The starting design was an antibody Fv set against the bacterial ribonuclease VapC, with its heavy chain (HC) covering a largely helical surface and its light chain (LC) contacting the adjoining edge.

Target sequence: MAVVDSGPLIAALNRADPHHRSCLEILTSLRHDVVVPALCVAEVAYLIGRRLGAEVEASFLAGLQALDVQGPSPEDWPPVAELVRRFADLPLGGTDASVVVLAERLEADHLVTLDRCHFSVVRPRGVEVLFPKRGG

Starting design: VH: EVQLVESGGGLVQPGGSLRLSCAASGFTFSRQLMNWVRQAPGKGLEWVGFIRSKSRGSTTEYSTSVKGRFTISRDNSKNTLYLQMNSLRAEDTAVYYCARSTFVFALNFWGQGTLVTVSS VL: DIQMTQSPSSLSASVGDRVTITCRASSSINTLHWYQQKPGKAPKLLIYDIDSLQSGVPSRFSGSGSGTDYTLTISSLQPEDFATYYCQQNFSSPPTFGQGTKLEIK

All structures and changes in binding described here came from a model judging predicted interfaces, and none was measured. Residues are numbered sequentially along each chain.

In CDR-H3, HC F103 lay among target L24, L27, T28, G63 and L67. Around this mostly hydrophobic center, HC R31 formed salt bridges with target D33 and D68, while LC D49 and D51 paired with target R15. This design was the first reference, the best so far, on which each new design was built and against which it was judged.

LC Y48D scored far below the reference. The framework tyrosine had rested against target L24 and T28 and hydrogen-bonded to T28, whereas the aspartate design could not be placed reliably on the target. A short, charged side chain probably suited this partly nonpolar surface poorly.

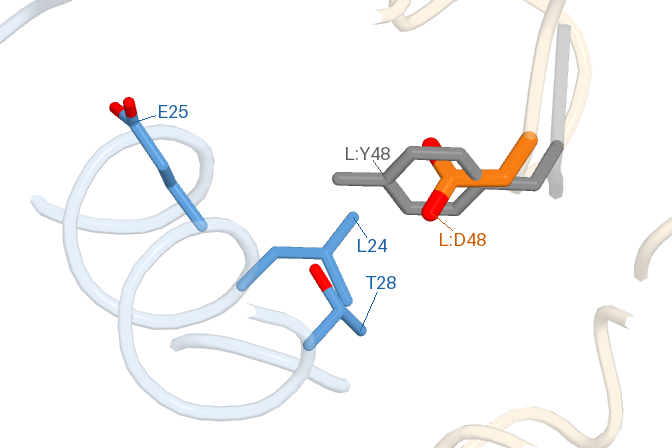
LC Y48D is shown with the old side chain in gray, the new one in orange, and target L24, E25 and T28 in blue. The close-ups each come from a single predicted structure, whose polar contacts are dashed; the description keeps to bonds found in a majority of the models.

HC T28N/R31F/F103L was expected to reduce affinity sharply, and gave no dependable binding mode. It altered the hydrogen-bond partner of target D33, removed the charge facing D33 and D68, and shrank the central hydrophobic side chain. Any of these could have been responsible.

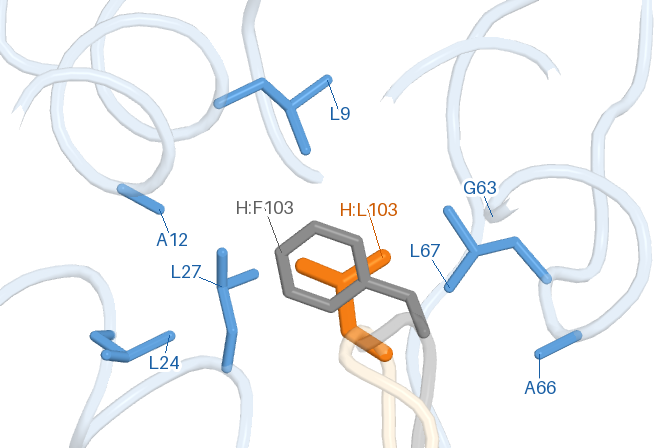
HC F103L is shown among target L24, L27, G63 and L67.

HC T102Y was predicted to be very harmful. The threonine had sat against target T28, and with tyrosine the Fv's placement became uncertain, suggesting too little room for a ring.

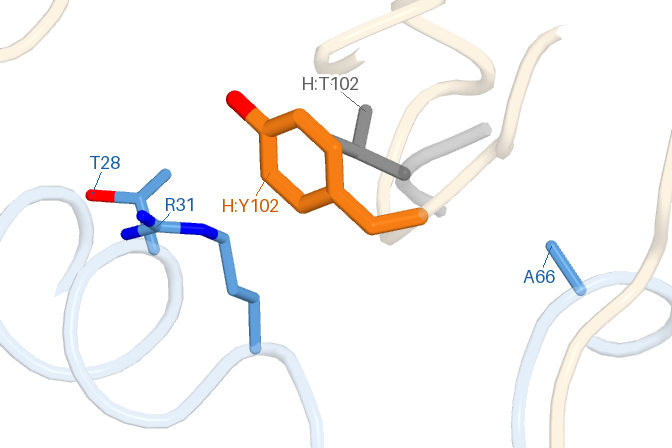
HC T102Y appears beside target T28, R31 and A66.

HC L33F underperformed badly in silico. Leucine had fitted against target Q65 and A66, but no convincing complex emerged with phenylalanine. Both are hydrophobic, so size or shape was the likelier problem.

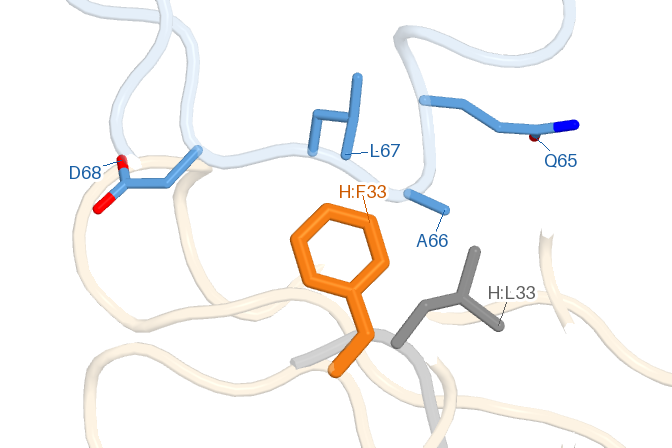
HC L33F is drawn with target Q65, A66, L67 and D68.

HC S55E/F105Y with LC D49E was expected to hurt greatly, and left the binding mode unresolved. HC S55 had hydrogen-bonded to target D68, which a glutamate might repel. However, the other changes could also have disturbed HC F105's packing on target A62, G63 and Q65, or LC D49's salt bridge to target R15.

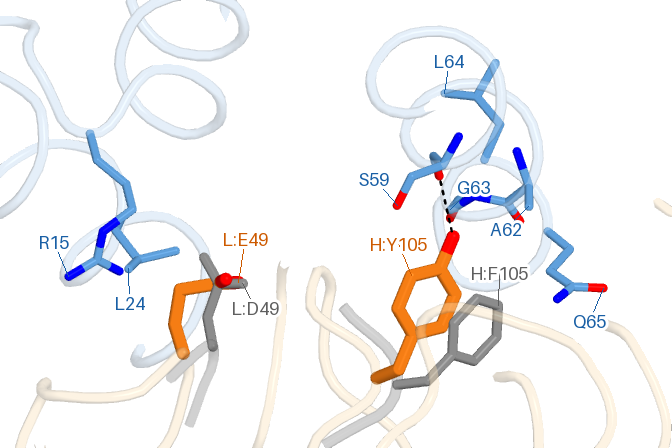
HC F105Y and LC D49E are shown with target R15, L24, A62, G63 and Q65.

HC R56H scored far above the reference and took its place. The CDR-H2 arginine had only grazed the target, whereas histidine hydrogen-bonded to the backbone of target L64 and L67 and leaned on Q65. A compact ring probably presented its polar atoms to this backbone more precisely than a long, flexible chain could.

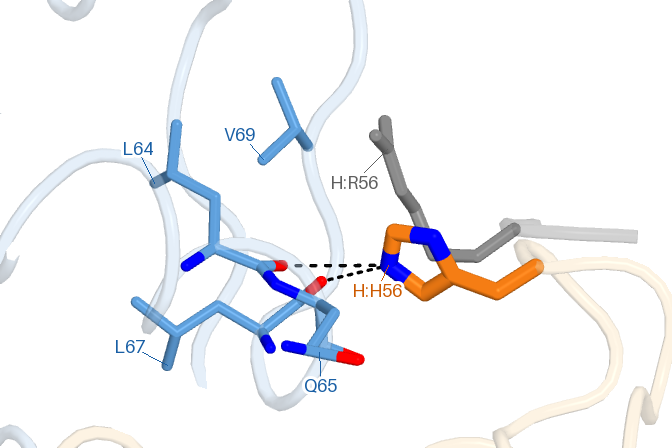
HC R56H is shown against target L64, Q65, L67 and V69.

HC H56T with LC N30Y/Y48L underperformed the new reference in silico. LC Y30 exchanged a hydrogen bond to target S59 for one to the L13 backbone and touched V56, while LC L48 lay against target L24 and T28. HC T56 lost the histidine's backbone bonds, which may have outweighed those new contacts.

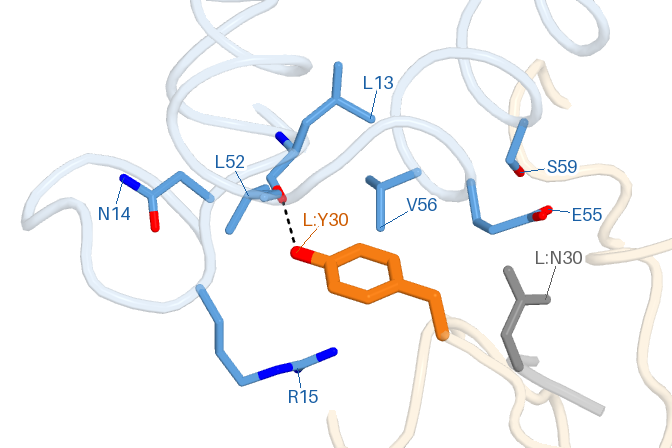
LC N30Y appears with target L13, E55, V56 and S59.

HC T28S/T102S/A106N was expected to enhance affinity and became the reference, with HC H56 retained. Like the threonines before them, HC S28 hydrogen-bonded to target D33 and HC S102 touched target T28. HC position 106 made no lasting target contact before or after, so the contacts did not explain the gain.

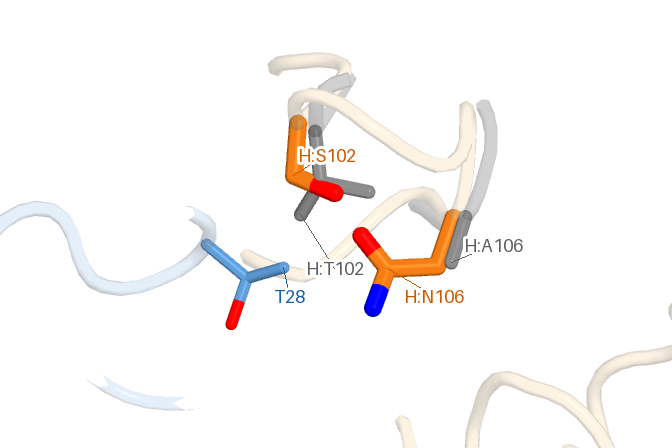
HC T102S and A106N are drawn with target T28.

LC N30S was predicted to be harmless but no improvement, and was not kept. The asparagine's hydrogen bond to target S59 gave way to glancing contact with R15, E55 and S59, suggesting that the bond contributed little.

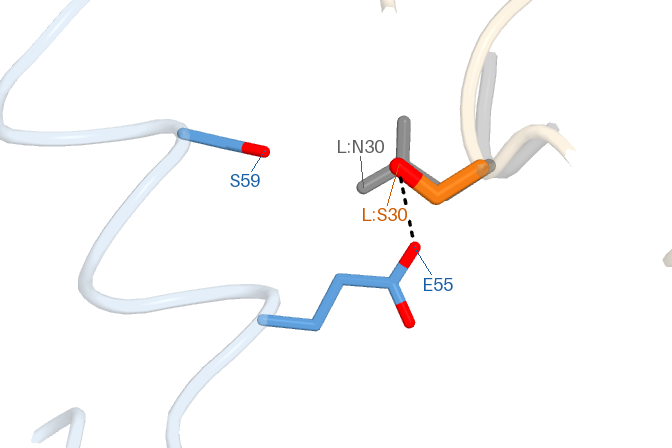
LC N30S is shown near target E55 and S59.

HC S55N/F105Y/F109V scored far below the reference. HC N55 gained a hydrogen bond to target D68, HC Y105 bonded to target Q65 and the A62 backbone, and HC V109 still touched target L30. Elsewhere, though, HC F27 and Q32 came away from target L30, and HC R31 lost its salt bridge to target D33. Local gains may thus have been outweighed by losses at unchanged positions.

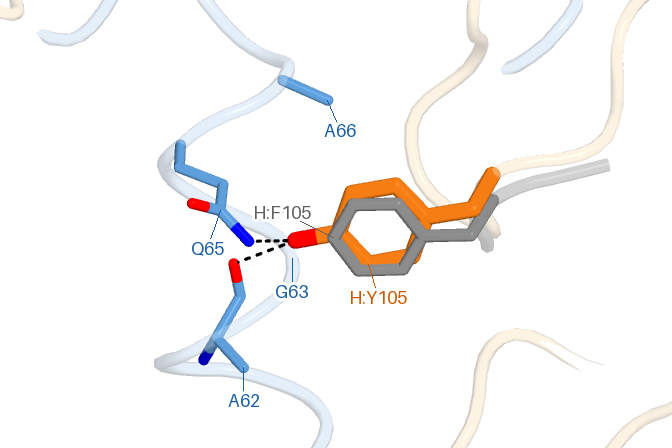
HC F105Y appears beside target A62, G63, Q65 and A66.

HC V104F was predicted to be strongly harmful. Phenylalanine pressed against target L24 and T28, which valine had hardly reached, and HC N108 and LC Y48 gained contacts too. But HC F27 and Q32 again left target L30, and HC R100 lost its bond to the target T28 backbone. The added bulk probably shifted the Fv out of a better fit.

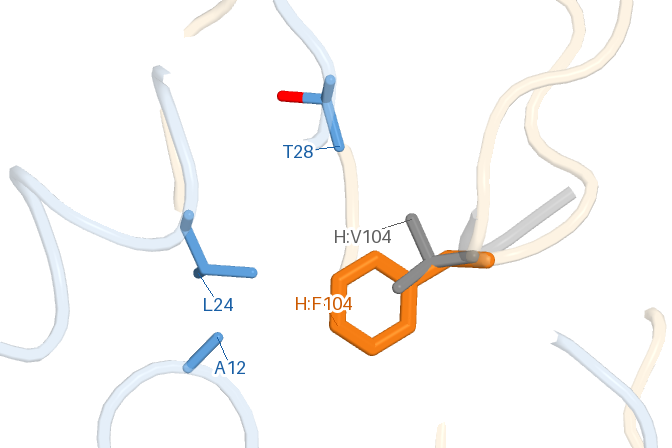
HC V104F is drawn with target A12, L24 and T28.

LC D49N scored level with the reference, which stayed in place. The amide kept the backbone hydrogen bond with target R15 and the contact with L24. The salt bridge to R15 disappeared, as did one between LC D51 and target R21. Charge pairs can be worth little when water competes for both partners, which may have applied here.

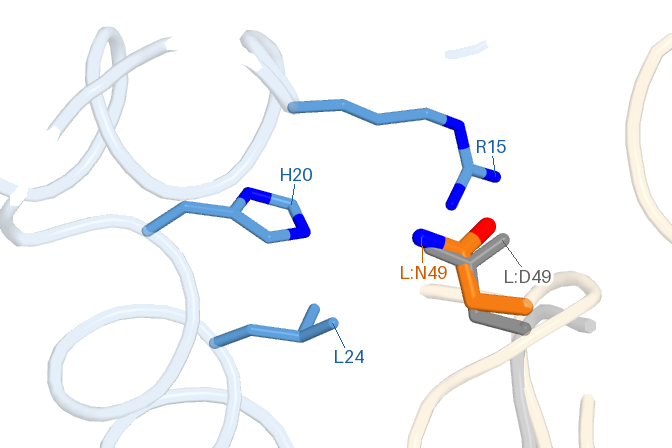
LC D49N is shown with target R15, H20 and L24.

HC R31Y/S101G/F103Y was expected to reduce affinity severely, and yielded no trustworthy complex. It removed the charge facing target D33 and D68 and put a flexible glycine into CDR-H3. It also added a hydroxyl to a ring that by then sat among target L13, L27, F60, G63 and L67. Each was a plausible cost, but their effects could not be separated.

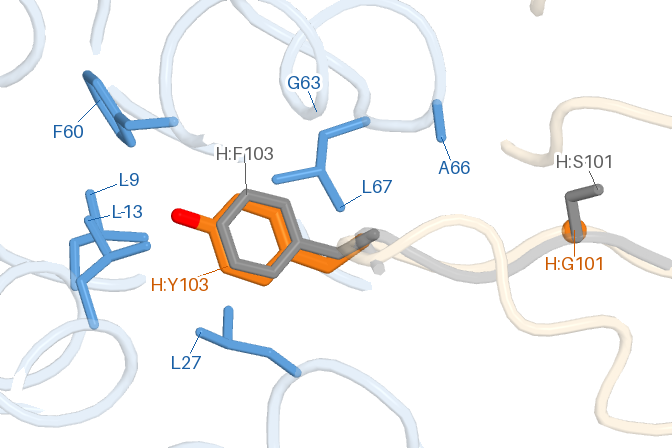
HC F103Y and S101G appear with target L13, L27, F60, G63, A66 and L67.

LC F91Y was predicted to be neutral and was not carried forward. The ring stayed against target E55 and its new hydroxyl hydrogen-bonded to that residue, perhaps only replacing a bond to water.

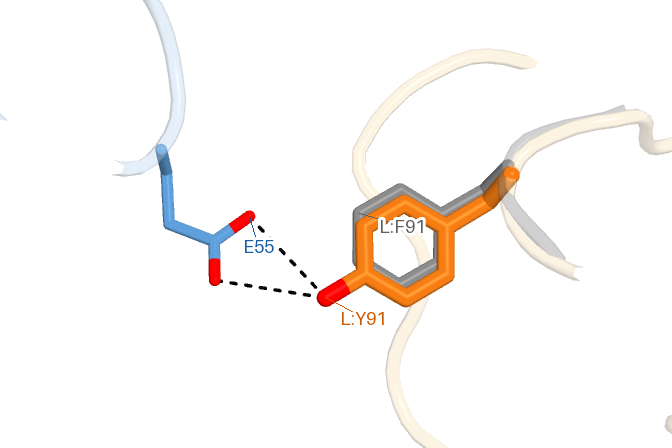
LC F91Y is shown beside target E55.

HC S28V/L33Y/N108W underperformed by a wide margin in silico, with no settled placement on the target. HC S28 had hydrogen-bonded to target D33 and HC N108 to the target T28 backbone, and both became more hydrophobic. The ring at HC position 33, facing target Q65 and A66, echoed L33F, though it was not shown to be the cause here.

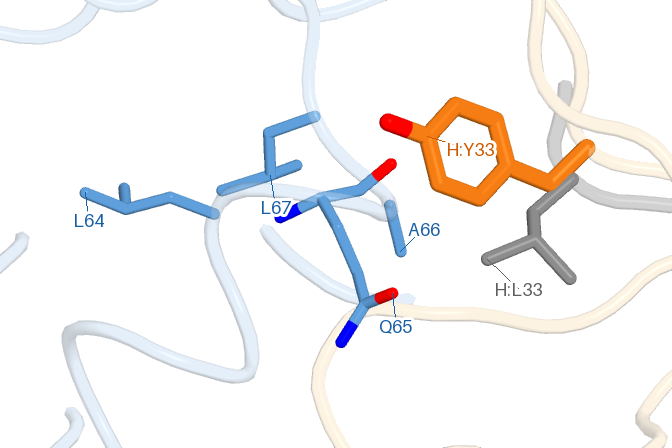
HC L33Y is laid onto the earlier design's pose, with target L64, Q65, A66 and L67.

HC F105L with LC I50T/D51S was expected neither to help nor to hurt, so the reference stood. HC L105 kept the ring's contacts with target A62, G63 and Q65. LC T50 lost touch with target R15, and LC S51 offered a hydrogen bond to R15 in place of salt bridges to R15 and R21. Again, some LC charge appeared dispensable.

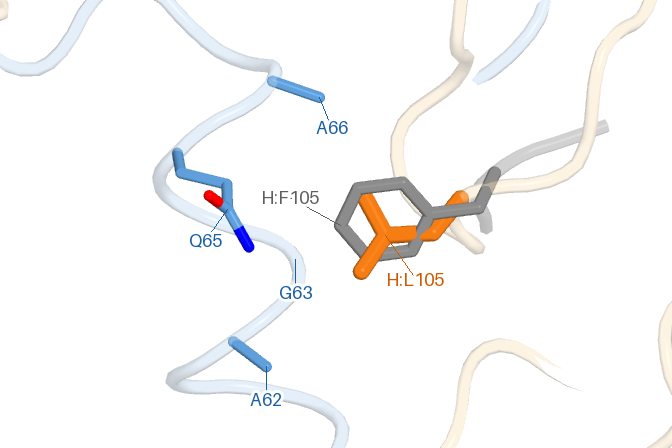
HC F105L is drawn with target A62, G63, Q65 and A66.

HC S53N/F105L with LC S52Y outperformed the reference in silico and replaced it. Both serines had made little or no target contact. Now HC N53 hydrogen-bonded to the target L67 backbone, while LC Y52 bonded to target R15 and H20 and lay against R15, R21 and L24. HC S55 and H56 also reached target V69, although HC L105 no longer touched target Q65 and LC D51 lost its bridge to target R21. The longer reach at the former serines was a plausible source of the gain, but no change was tested alone.

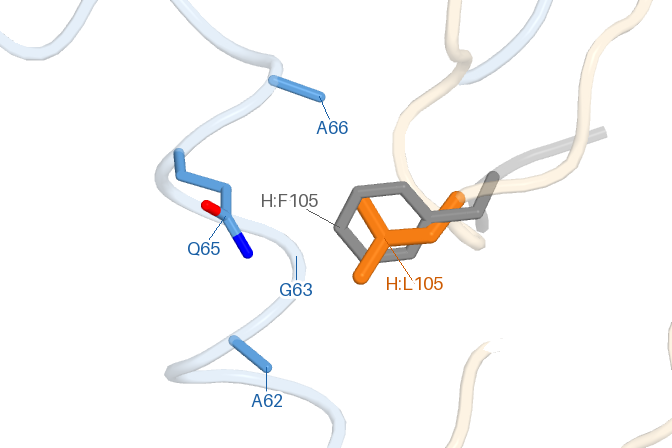
HC F105L appears against target A62, G63, Q65 and A66.

That design was the best overall, scoring far above the start with a confidently predicted interface. It carried HC T28S/S53N/R56H/T102S/F105L/A106N and LC S52Y.

Final design: VH: EVQLVESGGGLVQPGGSLRLSCAASGFSFSRQLMNWVRQAPGKGLEWVGFIRNKSHGSTTEYSTSVKGRFTISRDNSKNTLYLQMNSLRAEDTAVYYCARSSFVLNLNFWGQGTLVTVSS VL: DIQMTQSPSSLSASVGDRVTITCRASSSINTLHWYQQKPGKAPKLLIYDIDYLQSGVPSRFSGSGSGTDYTLTISSLQPEDFATYYCQQNFSSPPTFGQGTKLEIK

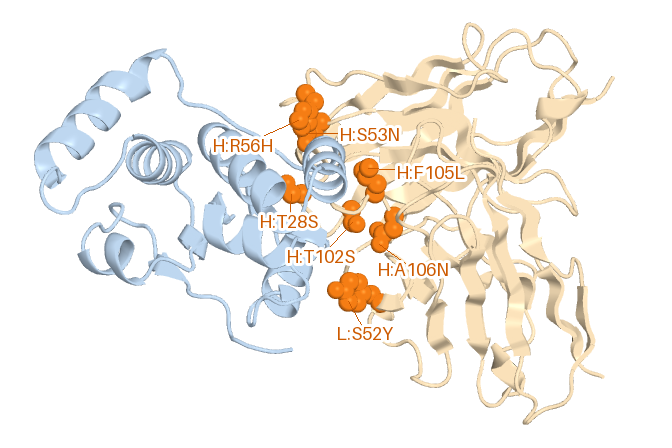
The whole final complex is shown with the target in pale blue, the binder in pale orange, and side chains that differ from the start as orange spheres.

Against this face of VapC, the predictions favored a closely fitted hydrophobic center bordered by polar contacts. The best designs kept HC F103 among target L13, L27, F60 and L67, HC R31 between target D33 and D68, and HC F27, Q32 and F109 on target L30, although none of these was changed in isolation. The clearest preference was for histidine at HC position 56, bonding to the backbone of target L64 and L67. Asparagine at HC 53 and tyrosine at LC 52 were favored as part of a group, and either leucine or phenylalanine served at HC 105.

The predictions disfavored aromatic rings at HC 33, 102 and 104, where leucine, serine or threonine, and valine respectively fitted, and they disfavored aspartate at LC 48. They were largely indifferent to the charge at LC 49 and to hydrogen bonds from LC 30 and 91. Overall, they favored reaching new polar partners from the rim while leaving the central packing undisturbed.